Interviewer: The target is a PadR family transcriptional regulator from Bifidobacterium tibiigranuli.

Target sequence: MFDTNKSAHRTADAACWPALWIRAAMRTAILQTVEHEPLHGYGIALALEADGFGRPKGGSLYPILDELTEGGWLTSQWEEASSGPGRKVYALTDAGQSRLRGEREQWNALAVALHAAPAAEKAPETARKDQASWLAAINH

Starting minibinder: DEEEREEREKAFKKRKKELNKEISEEYKKANKQERYKFEYLADVFVDLLEKFDPRDVLKIIEELAKVTKNPLIRALLEFFIFYIENRIAEEESQ

Predicted structure:
Amino acid sequence: MFDTNKSAHRTADAACWPALWIRAAMRTAILQTVEHEPLHGYGIALALEADGFGRPKGGSLYPILDELTEGGWLTSQWEEASSGPGRKVYALTDAGQSRLRGEREQWNALAVALHAAPAAEKAPETARKDQASWLAAINH
Amino acid sequence: DEEEREEREKAFKKRKKELNKEISEEYKKANKQERYKFEYLADVFVDLLEKFDPRDVLKIIEELAKVTKNPLIRALLEFFIFYIENRIAEEESQ
Repeated sequence: MFDTNKSAHRTADAACWPALWIRAAMRTAILQTVEHEPLHGYGIALALEADGFGRPKGGSLYPILDELTEGGWLTSQWEEASSGPGRKVYALTDAGQSRLRGEREQWNALAVALHAAPAAEKAPETARKDQASWLAAINH
Repeated sequence: DEEEREEREKAFKKRKKELNKEISEEYKKANKQERYKFEYLADVFVDLLEKFDPRDVLKIIEELAKVTKNPLIRALLEFFIFYIENRIAEEESQ
């Protein structure tokens, strides 16, 4: 039941997914926004919105940026803007790139698991044995 | 004349640098919640200046300055007042 999608719809809540899913994926999504170029926090918020994650509130976005920076997945640098005061700009580190790559793989695997579990329970026993040996070979 | 224009530009850049230094110093003293608020407001005000008449944005920032006691946020507001007033003055001198 996703009643929150309907009741939460506003300009900042133009999200494609349930709020709990977005919250769970938010760190992966943030790393993705700066994969190819550094951005300041507002640019990250706009990129998240464009990608369907909705525009996070400042009270939730900036603490996560700080967490990712302290963890070594982002760097931040104080840069003077041509049109304003100095601001932090965030860029992806090598460790952040590795994390992003790994998390994309995990999210894909989660999606596969959610689709396969009910169907796998109905498969014939021989098909389940073949599926299990095939999966073991892939994970090797 | 041209020499006076160059001196005004140099003074503007010097004052901008001084205000940014004050911001940096207050940022270092601030706790995390104050820093998050600073980053959010700085980004919002830049966005407002891109979309709205700077005179209207200035009114908003001046009203905020009347009720804001936090040193870091005050330093941010003072920077924007300086910056916007300079931008308005440049438009009116054309």

Designer: Every structure and binding outcome here is computed rather than measured.

Interviewer: The first mutant is F to Y at position 38, in the binder's second helix, where the phenylalanine rests against target W78. Does it weaken the interaction?

Designer: No, the predicted interaction tightens. Tyrosine keeps the W78 contact and adds a hydrogen bond to the backbone of target G86, so its hydroxyl probably helps anchor that loop. This becomes the working design.

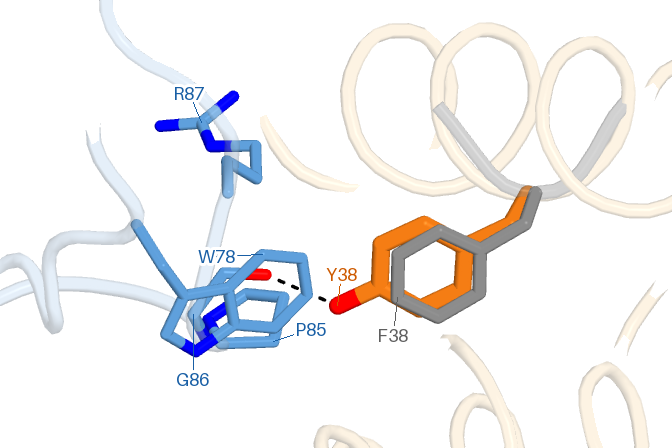
F to Y at position 38 near target W78, P85, G86 and R87, with the old side chain gray, the new one orange and target residues blue. Each close-up shows one of several predicted models, with close polar atoms joined by dashes; some don't hold up in repeat predictions, and the text doesn't count them.

Interviewer: In the same helix, binder Y36 lies against target Y62, P63 and D66, hydrogen bonding to D66. What is your best estimate for Y to V at position 36?

Designer: It weakens binding greatly, by this estimate. Valine reaches only Y62, and binder K32 loses its salt bridge to D66. A short, branched side chain probably covers too little of this target helix. Tyrosine stays.

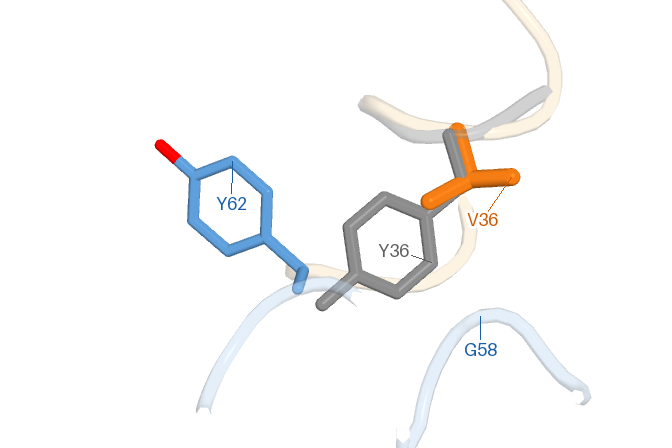
Y to V at position 36 near target G58 and Y62, with the old binder laid onto the new pose.

Interviewer: Rate E to A at position 78 for affinity: positive, negative or null. This glutamate, in the binder's fourth helix, has no steady target contact.

Designer: Null, the prediction says. Alanine makes no lasting contact either, and the working design is unchanged.

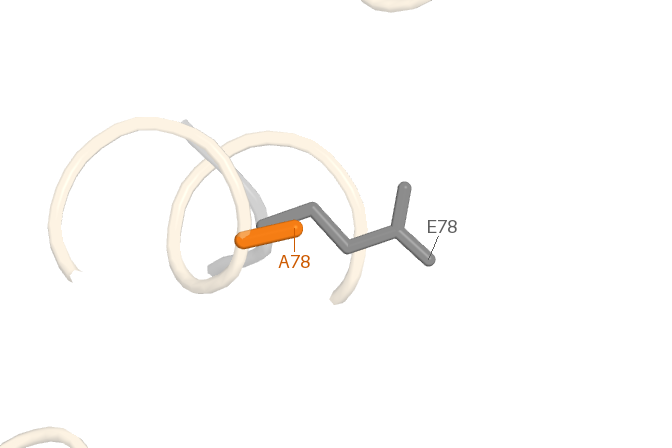
E to A at position 78, with no target residue close enough to draw.

Interviewer: Next door, binder F79 leans on G84 and P85 in a target loop. Does F to N at position 79 weaken the interaction?

Designer: Yes, it is predicted to. Asparagine touches only P85, and binder K16 and N20 lose their hydrogen bonds to the loop's backbone. A flat ring likely supports this glycine and proline stretch better than a small amide, so phenylalanine remains.

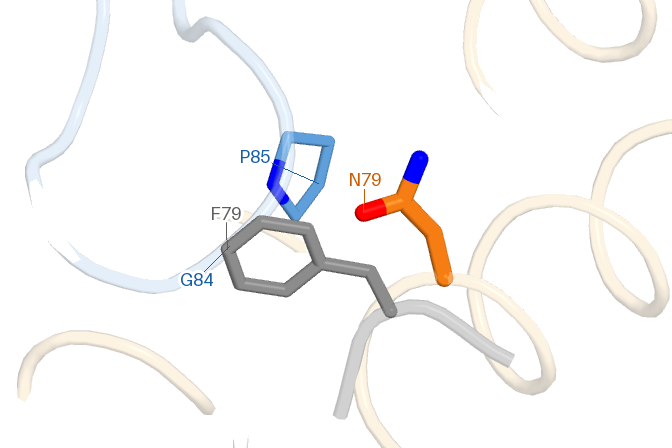
F to N at position 79 near target G84 and P85.

Interviewer: K16, in the binder's first helix, hydrogen bonds to the backbone of target A81 and S82. Would K to V at position 16 strengthen, weaken or preserve binding?

Designer: Strengthen it, by this estimate. Valine gives up those bonds and sits against S82, while binder N20 gains a hydrogen bond to the backbone of target G84. A compact side chain may let the loop settle closer, although binder K51 now nears the like-charged target R55. Valine joins the working design.

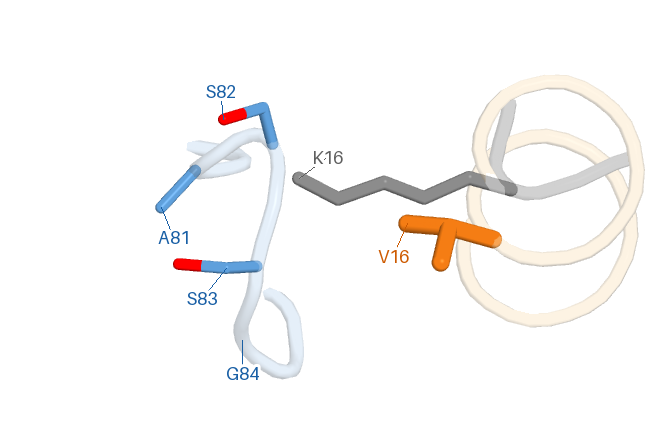
K to V at position 16 near target A81, S82, S83 and G84.

Interviewer: How do you rate L to M at position 48, a second-helix residue with no stable hold on the target?

Designer: Most likely null for predicted affinity. Methionine also stays out of the interface, and leucine is retained.

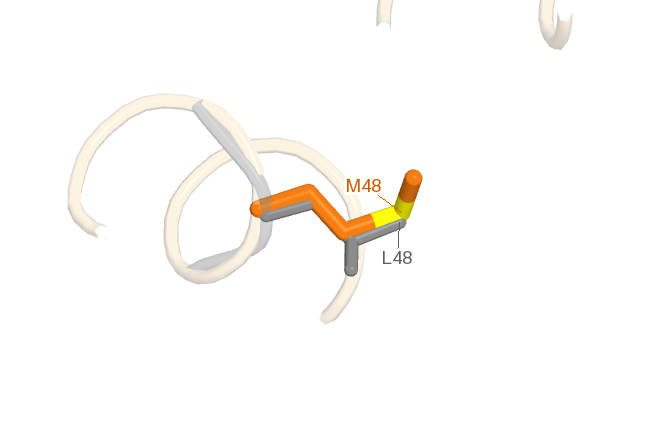
L to M at position 48, with no target residue within drawing range.

Interviewer: L64, in the binder's third helix, also lacks a steady target contact. Does L to K at position 64 weaken the interaction?

Designer: No, the modelled interaction is essentially unaffected. The new charge finds no partner on the target, and this mutant is set aside.

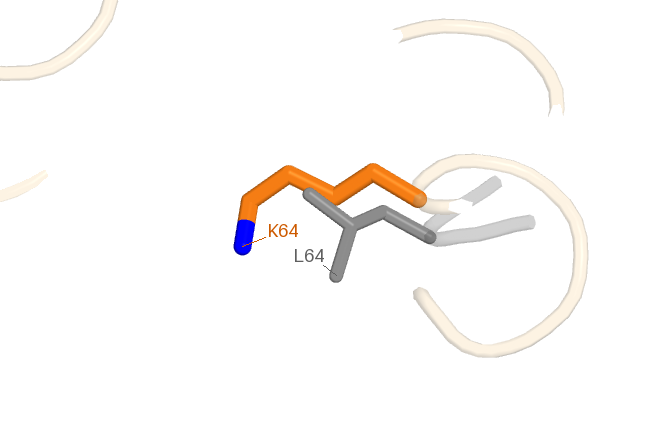
L to K at position 64, with no target residue near enough to show.

Interviewer: Binder D43, in the second helix, touches target Y42, hydrogen bonds to its backbone and to Y62, and forms a salt bridge with R87. Your estimate for D to S at position 43?

Designer: Binding is preserved, by this estimate. Serine keeps the Y42 packing and the Y62 bond. The backbone bond and salt bridge go, as does binder E39's bond to target Y90, so a small polar group seems sufficient. With no gain, aspartate stays.

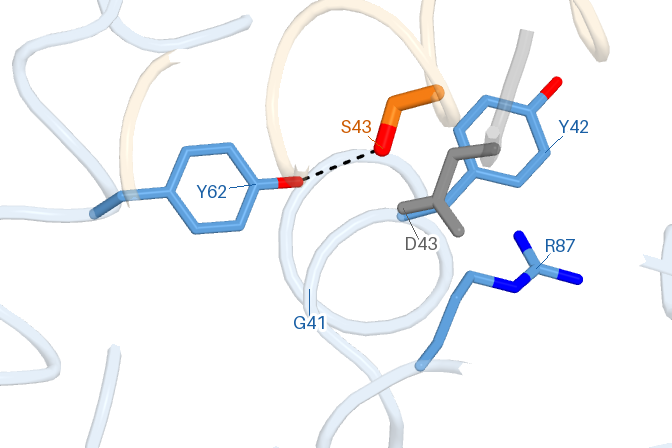
D to S at position 43 near target G41, Y42, Y62 and R87.

Interviewer: Rate Y to I at position 40, where the binder's second helix meets target G58 and Y62.

Designer: Positive for predicted affinity. Isoleucine touches the same residues. Binder E39 trades its bond to target Y90 for a salt bridge with R87, binder D43 loses its bond to the target Y42 backbone, and binder K51 moves clear of target R55. A smaller hydrophobic group may fit better, though the contacts don't settle why. Isoleucine is carried forward.

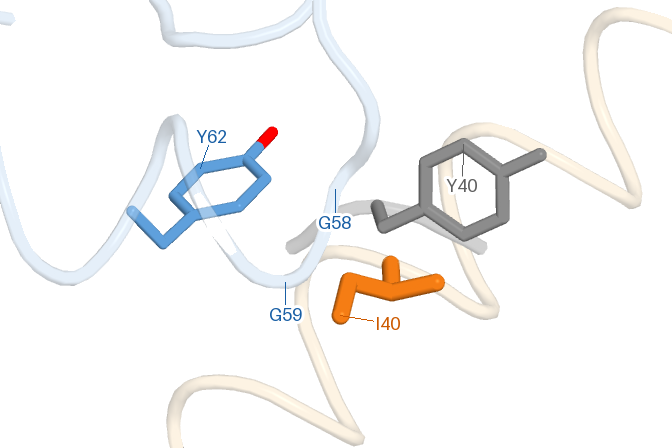
Y to I at position 40 near target G58, G59 and Y62.

Interviewer: Binder L76, in the fourth helix, rests on target P85. Does L to Y at position 76 weaken the interaction?

Designer: Yes, in the model it does. Tyrosine still meets P85, but binder F80 no longer does, and the salt bridges from binder E39 and D47 to target R87 and R55 disappear. Despite new contacts from binder D43 and Y83, the larger ring probably crowds the proline's seat. Leucine stays.

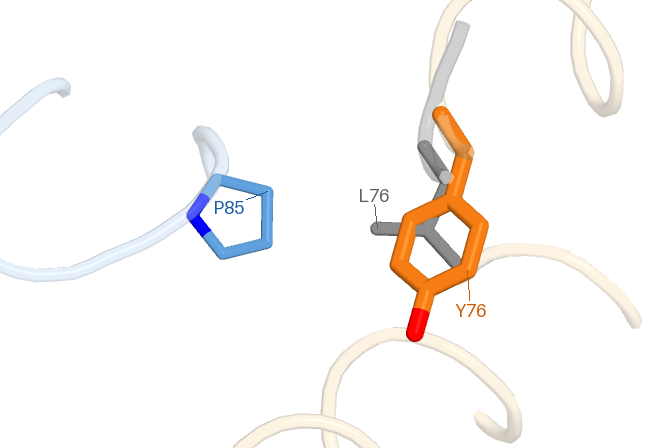
L to Y at position 76 beside target P85.

Interviewer: This mutant combines F to W at position 12, L to M at position 49 and F to Q at position 79. Binder F12 grazes target S82, L49 has no steady contact, and F79 covers target G84 and P85. Your estimate?

Designer: Much weaker predicted binding, so none is kept. Tryptophan still only grazes S82, methionine makes no steady contact, and glutamine touches just P85. Binder N20 loses its hold on target P85 and G86. That echoes the asparagine at 79, but no single substitution can be blamed.

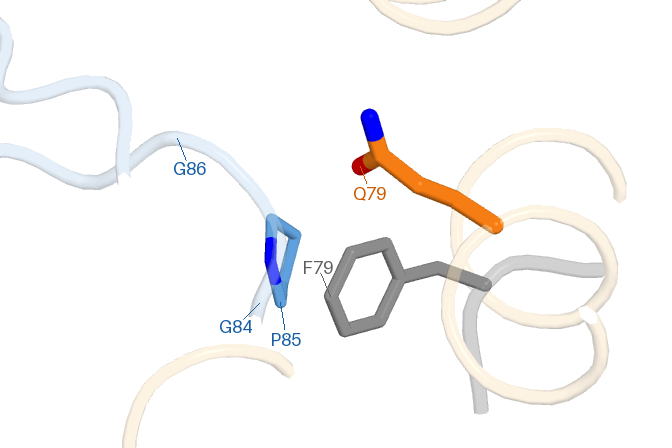
F to Q at position 79 near target G84, P85 and G86.

Interviewer: Rate A to H at position 42, in the binder's second helix, where alanine touches target R87.

Designer: Positive, going by the prediction. Histidine reaches target P85, and binder F12 now meets target S83. The ring probably gives the loop more surface to lie against. It enters the working design.

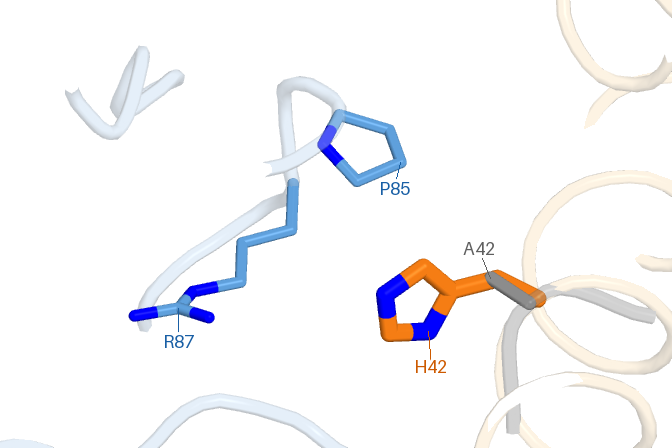
A to H at position 42 near target P85 and R87.

Interviewer: Y27, in the binder's first helix, lies against W78 and K88 on the target's strands. Does Y to K at position 27 weaken the interaction?

Designer: Yes, the predicted loss is large. Lysine only brushes W78, the binder shifts, and its N20 loses contact with target E80, G84 and P85. New polar contacts from the second helix don't compensate. Likely the ring's packing is missed, and a positive charge is unwelcome near K88. Tyrosine remains.

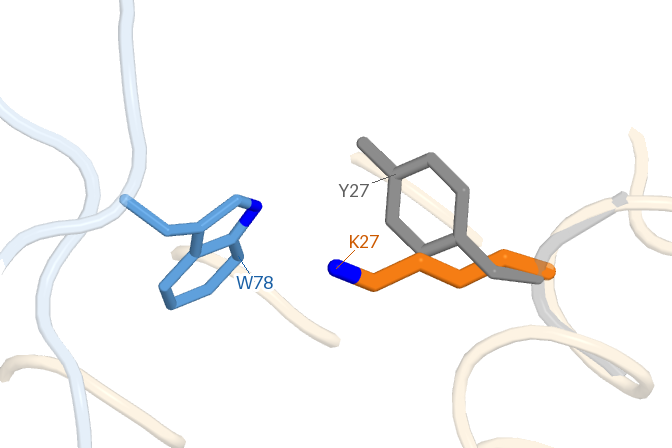
Y to K at position 27 near target W78, with the old binder laid onto the new pose.

Interviewer: What is your estimate for L to M at position 48 on the current working design? The leucine still has no steady target contact.

Designer: Binding is preserved, by this estimate. Methionine again stays clear of the target and isn't adopted.

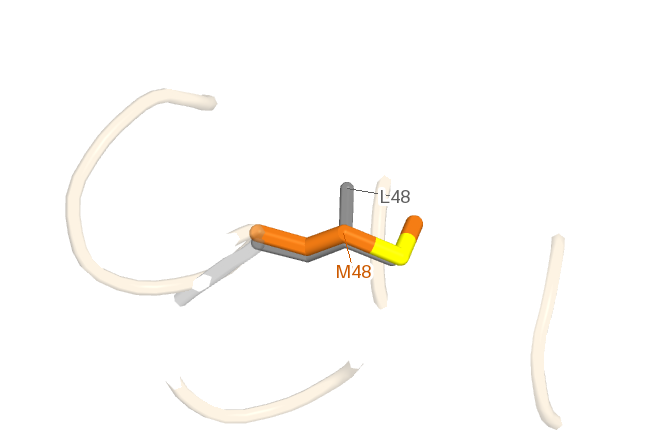
L to M at position 48, with no target residue close enough to draw.

Interviewer: Rate this combination: S to R at position 24, E to K at position 50 and L to K at position 64. Binder S24, in the first helix, skims target W78 and E80. The other two make no lasting contact.

Designer: Positive for predicted affinity, and all three are carried forward. Binder R24 lies on target W78 and forms a salt bridge with E80. Binder K50 rests on target Y42 and hydrogen bonds to it, while K64 stays uninvolved. Long side chains with charged tips plausibly suit both sites, but their contributions can't be separated. The substitution at 64 made no difference alone earlier.

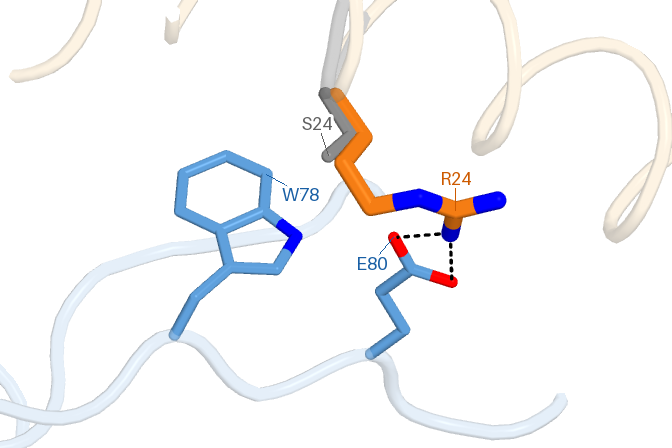
S to R at position 24 near target W78 and E80.

Interviewer: Back to binder Y27, against target W78 and K88. Does Y to F at position 27 weaken the interaction?

Designer: No, the computed interaction hardly changes. Phenylalanine keeps both contacts. Taken with the lysine result, this suggests the ring matters and the hydroxyl is dispensable. The working design keeps tyrosine.

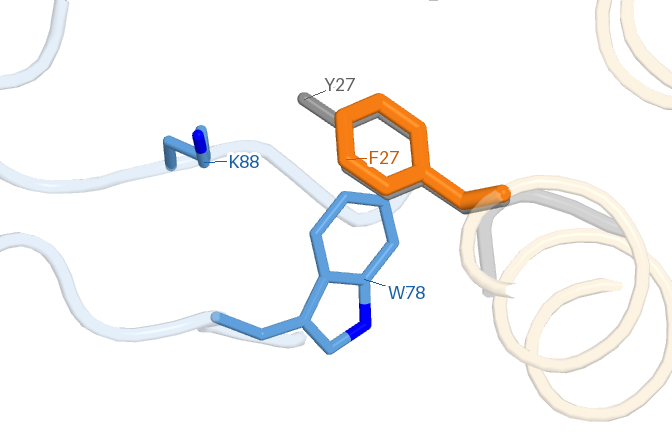
Y to F at position 27 near target W78 and K88.

Interviewer: Binder Y83, in the fourth helix, makes only glancing contact with target S83. Your estimate for Y to Q at position 83?

Designer: It preserves predicted binding. Glutamine hydrogen bonds to the backbone of S83, and binder I23 and F79 gain loop contacts. Why that brings no benefit isn't clear from the contacts. It isn't kept.

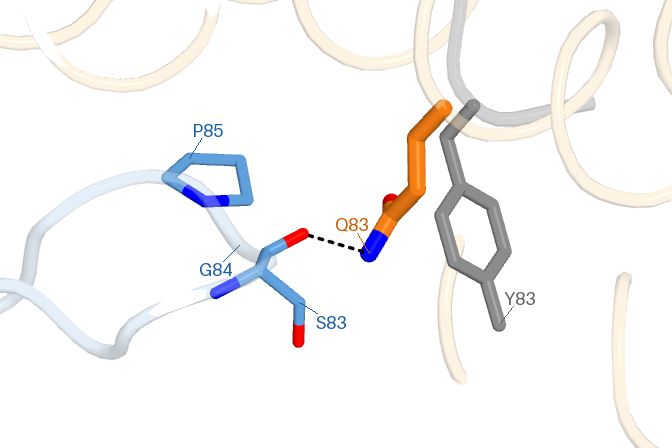
Y to Q at position 83 near target S83, G84 and P85.

Interviewer: Rate Y to E at position 36, H to Y at position 42 and F to H at position 79 together. Binder Y36 touches target Y62, P63 and D66, H42 meets target P85 and hydrogen bonds to R87, and F79 covers target G84 and P85.

Designer: Null overall, as predicted, so none is adopted. Glutamate keeps P63 but sits near the like-charged D66, which loses its salt bridge to binder K32. The new rings at 42 and 79 keep their packing and hydrogen bond to the backbone of target P85 and G84, respectively. Gains at the loop may offset losses at 36, but the parts aren't isolated.

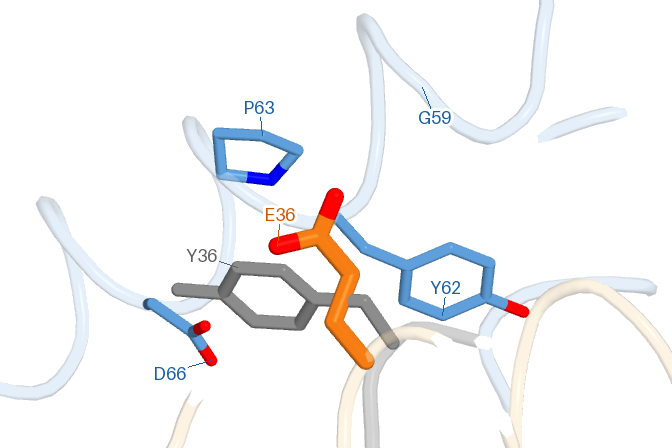
Y to E at position 36 near target G59, Y62, P63 and D66.

Interviewer: With binder L48 still off the interface, does L to M at position 48 weaken the interaction now?

Designer: No, it is essentially unaffected in the prediction. Methionine gains no contact, and binder H42 loses its hydrogen bond to target R87 at no evident cost. Leucine stays.

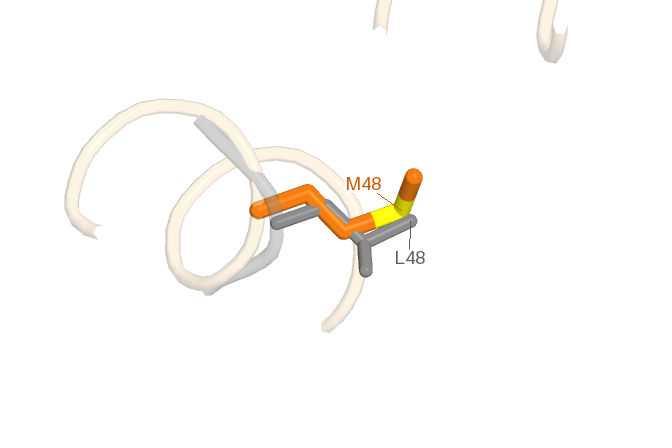
L to M at position 48, with no target residue near enough to show.

Interviewer: Which design comes out best overall?

Designer: The working design, carrying V16, R24, Y38, I40, H42, K50 and K64. It has a confidently modelled interface and is predicted to bind far better than the start.

Final sequence: DEEEREEREKAFKKRVKELNKEIREEYKKANKQERYKYEILHDVFVDLLKKFDPRDVLKIIEEKAKVTKNPLIRALLEFFIFYIENRIAEEESQ

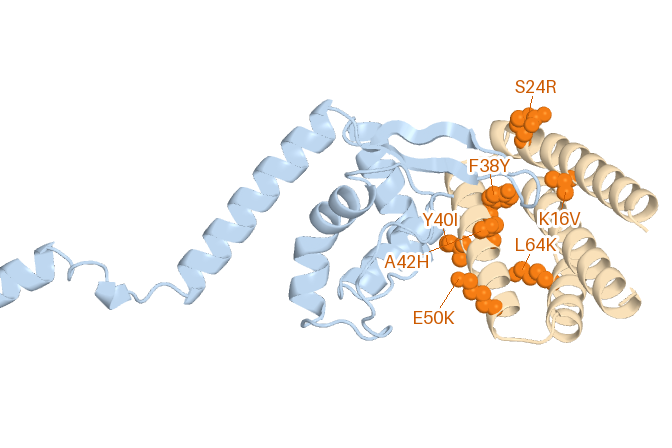
The final complex, with the target pale blue, the binder pale orange and side chains that differ from the start as orange spheres.

Interviewer: What does this target want from a binder?

Designer: The predictions favor rings around target W78: an aromatic at binder position 27 and a tyrosine at 38 that also bonds to the loop backbone. Around target P85, they favor leucine at 76 and rings at 42 and 79, with compact valine at 16 and N20 bonding to the loop.

Along target Y62 to E70, they favor isoleucine at 40 and tyrosine at 36, with binder K32 paired to target D66 and E70. Position 43 accepts aspartate or serine. Arginine at 24 and lysine at 50, facing target E80 and Y42, are supported only as part of a combination.

The predictions argue against lysine at 27, valine at 36, tyrosine at 76 and asparagine at 79. Single substitutions at binder positions 48, 64, 78 and 83 leave expected binding about the same.